Side-chain swaps in an antibody against a GIY-YIG nuclease family protein

The target is a GIY-YIG nuclease family protein: MTRPDRKALIAAYKDRKTIAGVFAVICGATGEVWVGASRHIDTQQNGLWFSLRLGSGRTPSLQAAWAEHGEDAFRFEQLDRLPEDTSALARDTELKSRAALWTARLDARKLL

The starting antibody Fv, numbered sequentially along each chain, is: VH: QITLKESGPTLVKPTQTLTLTCTVSGFSLSDYLIHWIRQPPGKALEWLGVIFVQGFTRYNAAFMSRLTITKDNSKNQVVLTMNNMDPVDTATYYCAREIDDGIPLGYWGQGTLVTVSS VL: DIQMTQSPSSLSASVGDRVTITCKASQDIGKKVAWYQQKPGKAPKLLIYDADELQTGVPDRFSGSGYGTDFTFTISSLQPEDIATYFCQQDRILPETFGQGTKLEIK

Here is the predicted structure of the unmutated complex.
Amino acid sequence: MTRPDRKALIAAYKDRKTIAGVFAVICGATGEVWVGASRHIDTQQNGLWFSLRLGSGRTPSLQAAWAEHGEDAFRFEQLDRLPEDTSALARDTELKSRAALWTARLDARKLL
Amino acid sequence: QITLKESGPTLVKPTQTLTLTCTVSGFSLSDYLIHWIRQPPGKALEWLGVIFVQGFTRYNAAFMSRLTITKDNSKNQVVLTMNNMDPVDTATYYCAREIDDGIPLGYWGQGTLVTVSS
Amino acid sequence: DIQMTQSPSSLSASVGDRVTITCKASQDIGKKVAWYQQKPGKAPKLLIYDADELQTGVPDRFSGSGYGTDFTFTISSLQPEDIATYFCQQDRILPETFGQGTKLEIK
């Protein structure tokens, strides 16, 4: 039996589709909401939770709420996804625009 | 074919709890928000609340003390529960889904009239 | 909460007339207004969103405009099937709120 080709596995990983979108982090204890955008919304929660657990989250108000109420108080919601065929040129503009709309709609804080 | 259909009792006595079920077809509840809206006879629409894809909810403050929205994605169902019904809660109740391109409510159920009286 | 004040409350017009309905928001909502048609005993039907975007399948005699607080909905040439109640709705901030409606009748 031949082992999987490492070059083929790396190529398959690079060919995977990205899902860009807008998300919310909600503190259930306070009702506070933070809205952010991600080029990889499918992995965004894992990265953000990892940073918050280490105390290295980039949004001071979120990091403070996390420290006060604990991880179990927090939820992650995907609010909006860009079409898969959105060009890289249009993607960042659309993310910024949609994040601003959702931040206003939810009366939320901006996630940095 | 995207459809939403409200079901539940059409007559409720004052103080009782109303439970309405919105059954959806043609899309997944894991991808779309569902709203509840009501319309008292001859009056304006009133937004009641929304449930997000992961179960987060937002309610109209006027109703939030007695309103709960839940869902079961595997059953394609969203459930509205409203406690302590009063004759002023007599209305047609709708569930609705947002359009693909944004936030506006492009897909509505047919509505169900709920009458609250002795 | 954002109040949506709609004018007029009722309107009577002839087939072929240009009909204009206005809606005023109690605070700046940008372009986040939608217009709905509702016939008796039926659910609302979305016609226009984001102030001026025509929903798929809606005839182009329906149009909208506005920004900020003042919004206009127009039927360019009224048809017999346009008898309905029309209302605006803001979706800038939750809770979503609706105008009280304009009942349109044909003479």

Every structure and binding outcome here comes from computation rather than measurement.

The first design makes the heavy-chain swaps p.Gln54Glu and p.Arg58Lys. Interaction with the target is predicted to be strongly disfavoured relative to the starting antibody, our reference until something outperforms it. Gln54 originally rests against target Glu77 and shares a backbone hydrogen bond with it, while Arg58 hydrogen-bonds to the backbone of target Leu106. The variant has no reliable modelled placement, but a carboxylate beside Glu77 plausibly causes repulsion.

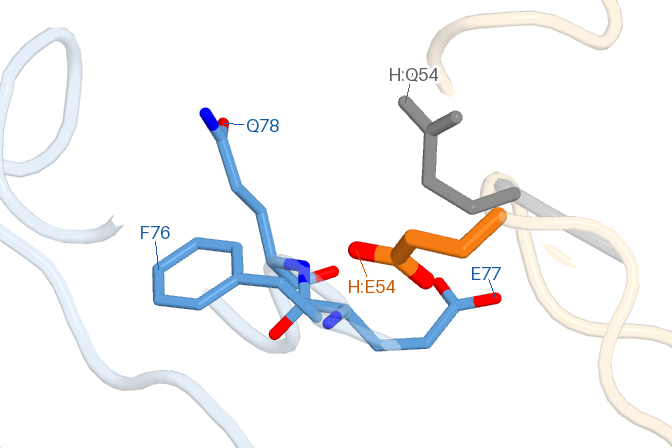
Heavy-chain p.Gln54Glu is overlaid on the reference pose, with the old side chain gray, the new one orange, and target Phe76, Glu77 and Gln78 blue. Here and below, any dashes link polar atoms that lie close in one sampled model; a bond that most other predictions lack is treated as absent in the text.

After heavy-chain p.Phe52Tyr and p.Arg58Tyr, predicted affinity is greatly reduced. Phe52 lies against target Glu77, Leu79 and Trp102, a largely nonpolar patch where an added hydroxyl may be costly to bury. Tyr58 may also miss arginine's hydrogen bond. With no dependable structure, both explanations are inferences.

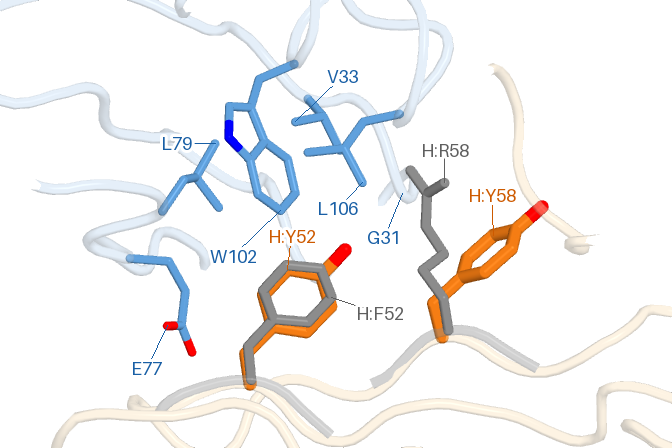
Heavy-chain p.Phe52Tyr and p.Arg58Tyr are overlaid on the reference pose near target Glu77, Leu79, Trp102 and Leu106.

Owing to heavy-chain p.Phe56Val and light-chain p.Ile93Trp, the modelled complex weakens sharply, and its geometry becomes uncertain. Phe56 covers Ile26 and Glu77 on the target's strands, which valine may be too short to do. Ile93 only grazes target Ala104 and Arg105, where tryptophan could crowd the helix.

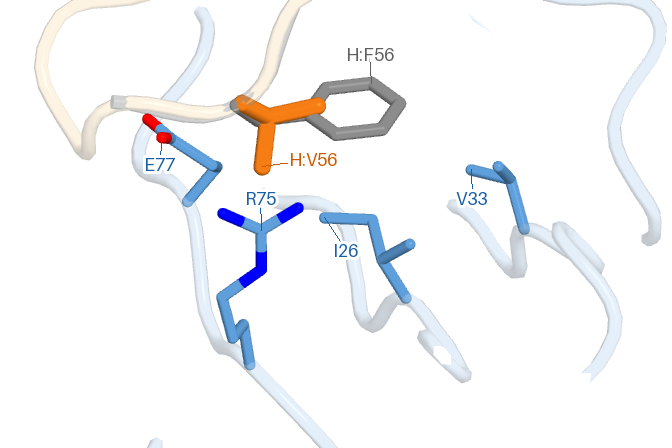
Heavy-chain p.Phe56Val is overlaid on the reference pose near target Ile26, Val33, Arg75 and Glu77.

The predicted outcome for heavy-chain p.Asp31Ser with light-chain p.Ile93Pro is a loss against the reference. Asp31 forms a salt bridge with target Arg81, whereas neutral serine finds no lasting contact. Pro93 brushes the helix as isoleucine does, but heavy-chain Ile103 loses its packing against target Arg105. Either missing interaction could contribute.

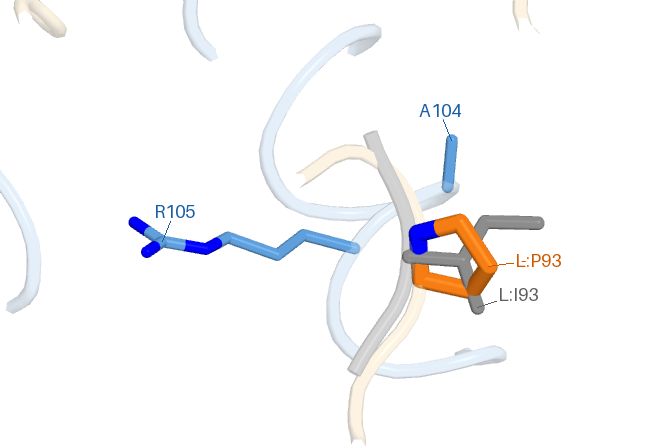
Light-chain p.Ile93Pro appears beside target Ala104 and Arg105.

If the binder undergoes heavy-chain p.Gly55Ala and p.Phe56Glu, its complex is expected to form far less readily. Both original residues make backbone hydrogen bonds with target Glu77. No trustworthy arrangement emerges for the variant, but alanine may strain a turn suited to glycine, and glutamate would replace aromatic packing with a repelling charge.

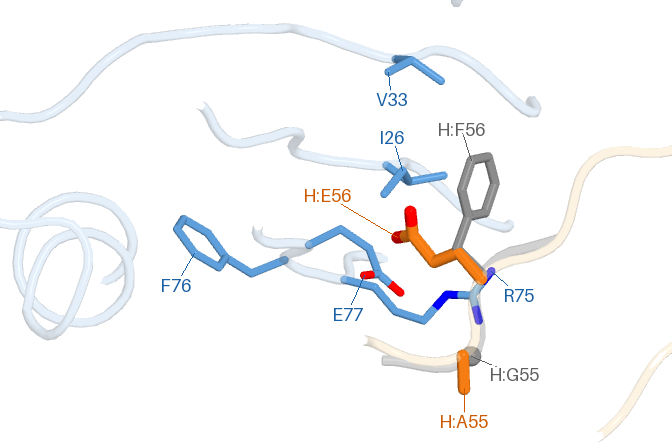
Heavy-chain p.Gly55Ala and p.Phe56Glu are overlaid on the reference pose near target Ile26, Arg75 and Glu77.

The design with heavy-chain p.Phe52Tyr and light-chain p.Leu94Asp is predicted to bind much more weakly than the reference. Leu94 lies along target Arg105, and their backbones share a hydrogen bond. Aspartate might seem a natural partner for arginine, but it offers less nonpolar surface. The variant cannot be placed reliably, and Tyr52 is again a suspect.

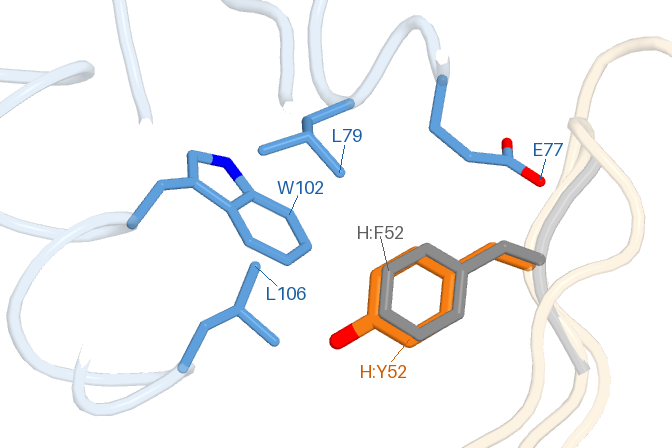
Heavy-chain p.Phe52Tyr is overlaid on the reference pose near target Glu77, Leu79, Trp102 and Leu106.

Under heavy-chain p.Arg58Lys and p.Gly102Ser, the predicted interaction is about unaffected, so the reference stands. Lysine merely brushes target Leu106, giving up arginine's hydrogen bond, and neither residue at position 102 holds a contact. Heavy-chain Ile103 leaves target Arg105, while heavy-chain Asp101 settles against target Asp80 despite their like charges. Because Lys58 is tolerated here, Glu54 becomes the likelier cause of the first design's loss.

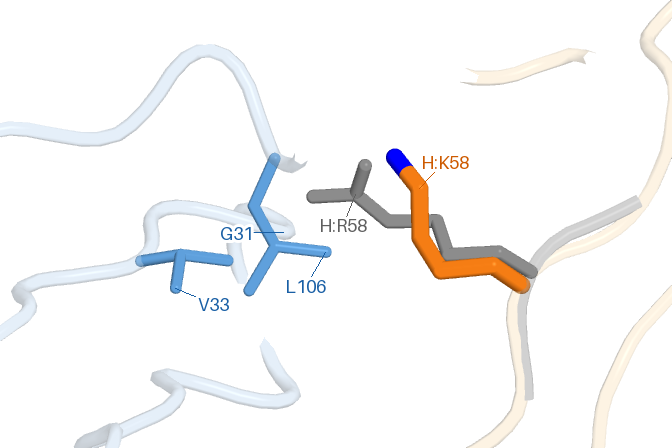
Heavy-chain p.Arg58Lys appears with target Gly31, Val33 and Leu106.

After heavy-chain p.Gln54Asn and p.Phe56Leu, computed affinity drops steeply, and no convincing bound arrangement remains. Both swaps keep the general chemistry but shrink side chains that rest on target Glu77 and, for Phe56, target Ile26. Reach and shape therefore seem to matter in this loop.

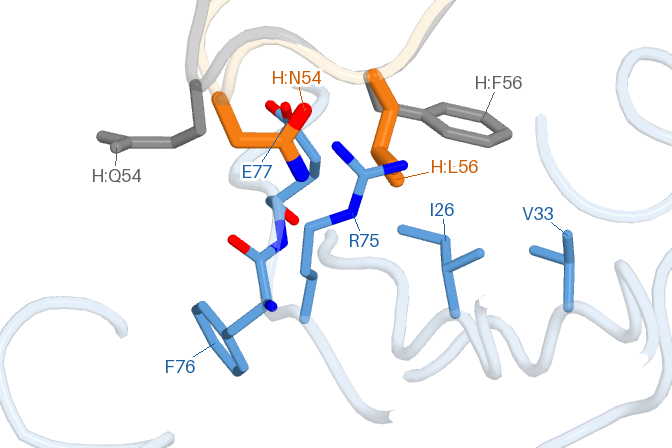
Heavy-chain p.Gln54Asn and p.Phe56Leu are overlaid on the reference pose near target Ile26, Arg75 and Glu77.

With heavy-chain p.Ile103His and light-chain p.Arg92Tyr, the modelled complex stays about as strong, and neither swap is kept. Histidine retains isoleucine's packing against target Arg105, adds a hydrogen bond to it and reaches target Trp102. Tyr92 leans on target Ala104 but loses Arg92's backbone hydrogen bond with Arg105. The gains and losses may cancel.

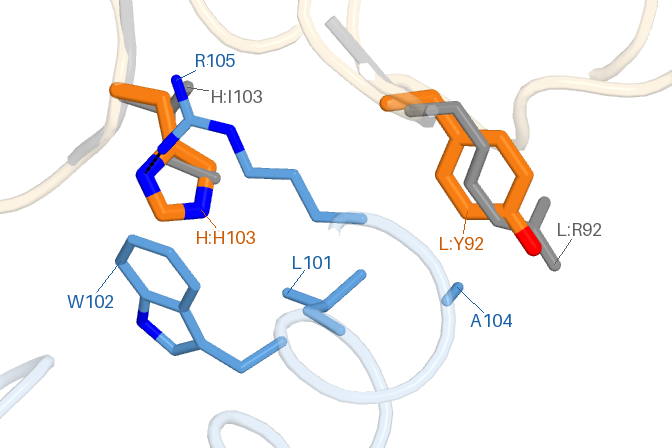
Heavy-chain p.Ile103His and light-chain p.Arg92Tyr appear with target Leu101, Trp102, Ala104 and Arg105.

For heavy-chain p.Val53Trp with light-chain p.Arg92Leu, the predicted outcome is a large loss. Val53 only skims target Glu77 and Gln78, but light contact need not mean room for an indole ring. Leu92 might also disturb the backbone bond to target Arg105. The variant's geometry is too uncertain to separate these possibilities.

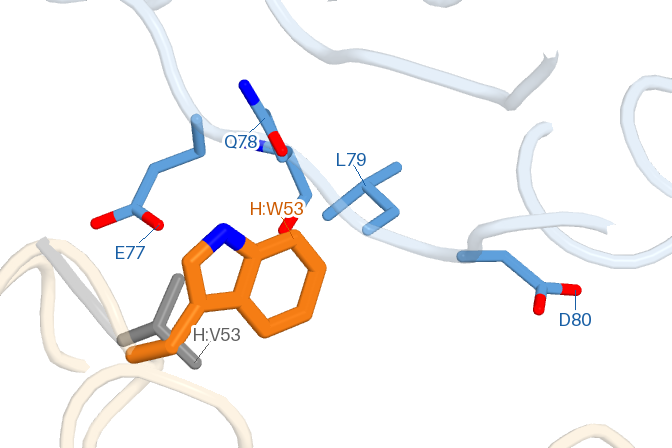
Heavy-chain p.Val53Trp is overlaid on the reference pose near target Glu77, Gln78, Leu79 and Asp80.

If the binder takes heavy-chain p.Leu33Asn and light-chain p.Leu94Phe, the complex is expected to form much less readily. Leu33 just reaches target Trp102, and Leu94 fits against target Arg105. No reliable structure results, but short, polar asparagine may suit the tryptophan poorly, and a rigid ring may not fit leucine's space.

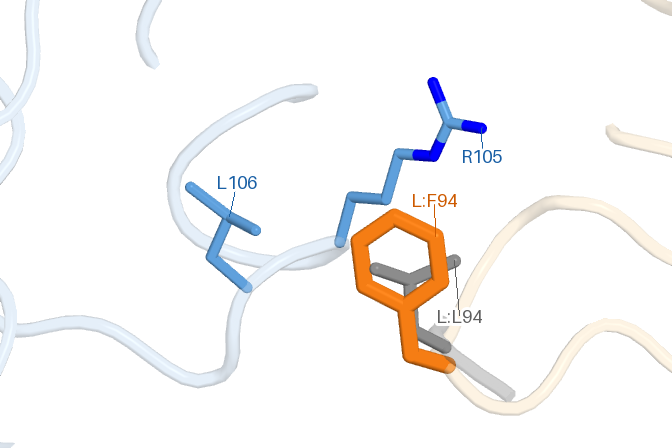
Light-chain p.Leu94Phe is overlaid on the reference pose near target Arg105 and Leu106.

The design with heavy-chain p.Asp31Asn and p.Phe52Asn is predicted to show far weaker binding than the reference. It removes both the charge that pairs with target Arg81 and the ring that covers target Leu79 and Trp102. Its placement is unresolved, but small neutral amides probably replace neither.

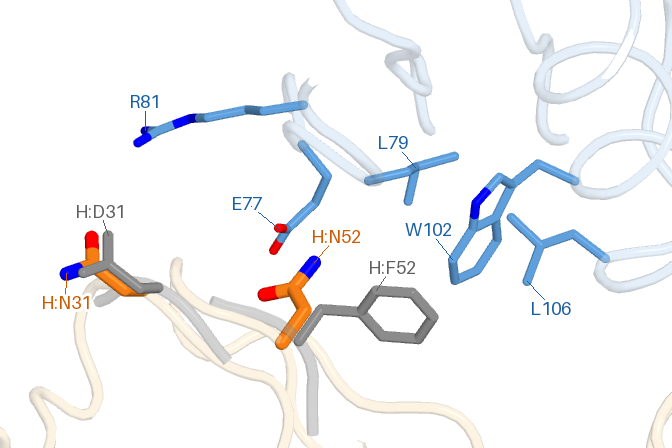
Heavy-chain p.Asp31Asn and p.Phe52Asn are overlaid on the reference pose near target Leu79, Arg81 and Trp102.

Under heavy-chain p.Leu33Arg and p.Glu98Gln, interaction is predicted to be strongly favoured, and this design becomes the reference. Where leucine hardly meets target Trp102, Arg33 lies against it and hydrogen-bonds to the backbone of target Leu79. Arginine appears well suited, with a long stem for packing and a tip that donates hydrogen bonds. Gln98 gives up Glu98's salt bridge to target Arg105 without a lasting replacement, and heavy-chain Ile103 also leaves that residue. Meanwhile, heavy-chain Phe56 gains target Val33, and heavy-chain Asp101 meets the like-charged target Asp80. The contacts make Arg33 a tempting explanation, but neither swap is tested alone.

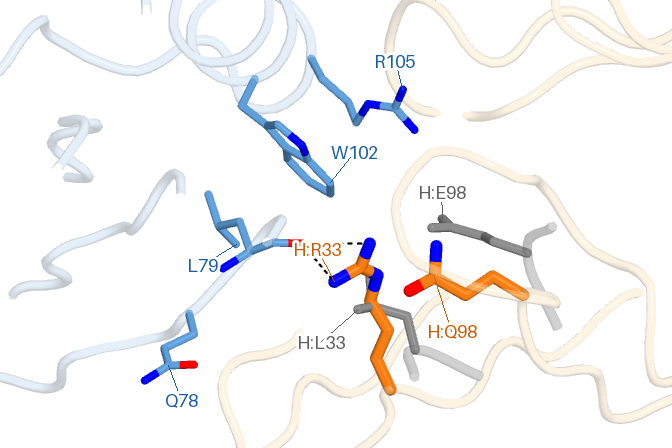
Heavy-chain p.Leu33Arg and p.Glu98Gln appear with target Gln78, Leu79, Trp102 and Arg105.

After heavy-chain p.Phe56Trp and p.Gly102Arg are added, predicted affinity is improved, and both join the reference. Trp56 keeps phenylalanine's contacts with target Ile26, Val33 and Glu77 and extends to Arg75 and Leu106. Gly102 grazes target Asp80, whereas Arg102 sits near target Arg98, a like-charge pairing that does not explain a gain. Heavy-chain Asp101 also picks up target Leu79. Broader packing plausibly outweighs any repulsion, though each swap's share is unknown.

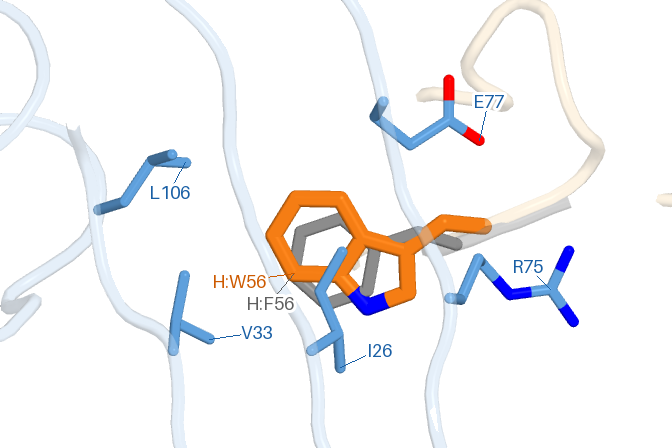
Heavy-chain p.Phe56Trp appears with target Ile26, Val33, Arg75, Glu77 and Leu106.

Owing to heavy-chain p.Gln54Phe and light-chain p.Asp91Tyr, the modelled complex weakens greatly. The binder shifts, and Phe54 rests on target Glu77 and Leu79 without Gln54's backbone hydrogen bonds to target Arg75 and Glu77. Tyr91 loses aspartate's faint contact with target Arg105. Light-chain Leu94 also stops packing there, and heavy-chain Asp101 loses its packing on Leu79 and its bond to target Arg81's backbone, suggesting disruption across the interface.

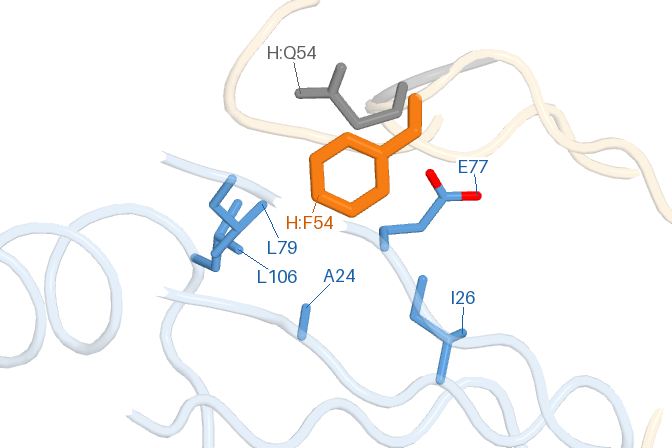
Heavy-chain p.Gln54Phe appears near target Ile26, Glu77 and Leu79, with the reference binder overlaid on the new pose.

For heavy-chain p.Gln54Phe with light-chain p.Glu96Asp, the predicted outcome is a wash, and the reference is retained. This time Phe54 keeps the backbone bonds and lies along target Phe76, Glu77 and Gln78. Asp96 preserves glutamate's salt bridge to target Arg105, although heavy-chain Asp101 leaves target Leu79. Phenylalanine can thus be accommodated, which suggests that the preceding loss stems from Tyr91 or that particular pairing.

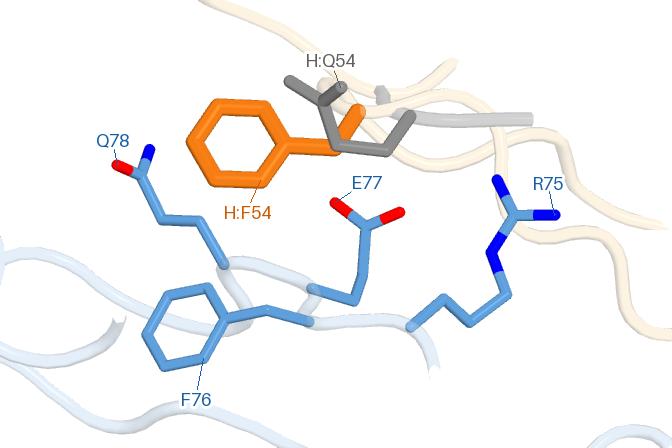
Heavy-chain p.Gln54Phe appears with target Arg75, Phe76, Glu77 and Gln78.

If the binder undergoes heavy-chain p.Asp31Ile and p.Arg58Gly, the complex is expected to form far less readily. In the current reference, Asp31 has a backbone hydrogen bond with target Arg81, and Arg58 bonds to target Leu106's backbone. The variant has no dependable placement. Isoleucine may suit its polar surroundings poorly, while glycine, unlike lysine, removes the whole side chain and may loosen the loop.

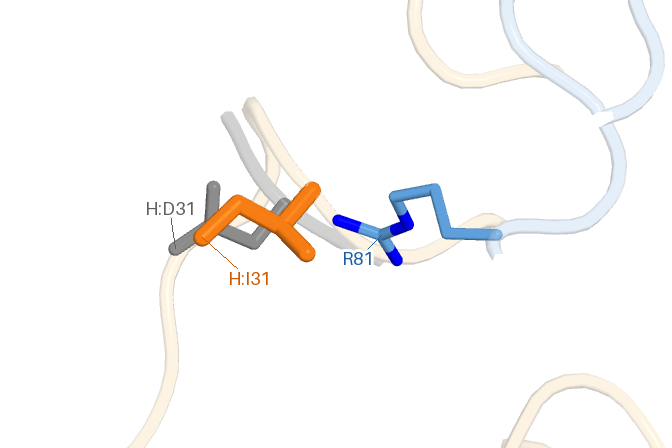
Heavy-chain p.Asp31Ile is overlaid on the reference pose near target Arg81.

The best design overall carries heavy-chain p.Leu33Arg, p.Phe56Trp, p.Glu98Gln and p.Gly102Arg, and is predicted to bind far better than the start: VH: QITLKESGPTLVKPTQTLTLTCTVSGFSLSDYRIHWIRQPPGKALEWLGVIFVQGWTRYNAAFMSRLTITKDNSKNQVVLTMNNMDPVDTATYYCARQIDDRIPLGYWGQGTLVTVSS VL: DIQMTQSPSSLSASVGDRVTITCKASQDIGKKVAWYQQKPGKAPKLLIYDADELQTGVPDRFSGSGYGTDFTFTISSLQPEDIATYFCQQDRILPETFGQGTKLEIK

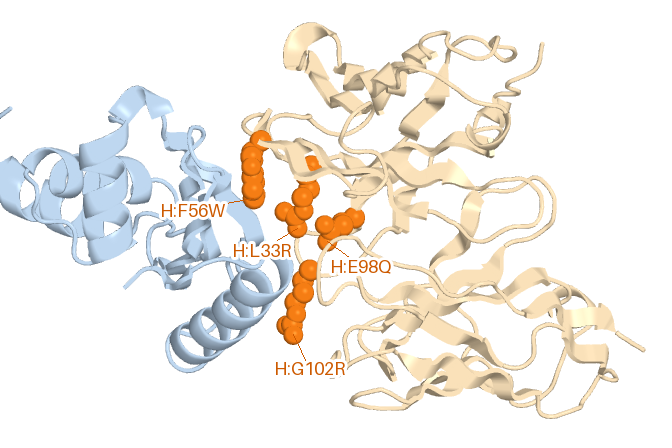
The whole final complex shows the target in pale blue and the binder in pale orange, with side chains that differ from the start as orange spheres.

The predictions favour a binder that grips both the target's strands and its helix. On the strands, heavy-chain residues 53 to 56 make backbone hydrogen bonds around target Glu77. The preferred heavy-chain residues are phenylalanine at 52, glycine at 55, a large aromatic at 56 and a long basic side chain at 58, with glutamine or phenylalanine acceptable at 54. Heavy-chain Arg33, favoured together with Gln98, spans target Leu79 and Trp102, while heavy-chain Asp31 and Asp101 hold target Arg81, the latter now supplying the salt bridge. On the helix, light-chain Lys32 and Arg92 rest against target Leu101, and target Arg105 is best met by leucine at light-chain 94 and an acid at 96.

The predictions argue against acidic side chains beside target Glu77, smaller or more polar replacements for heavy-chain Phe52, and nonaromatic residues at heavy-chain 56. They also discourage bulky rings at heavy-chain 53 and light-chain 91, 93 and 94. Since every swap is made with a partner, these preferences for individual positions remain inferences.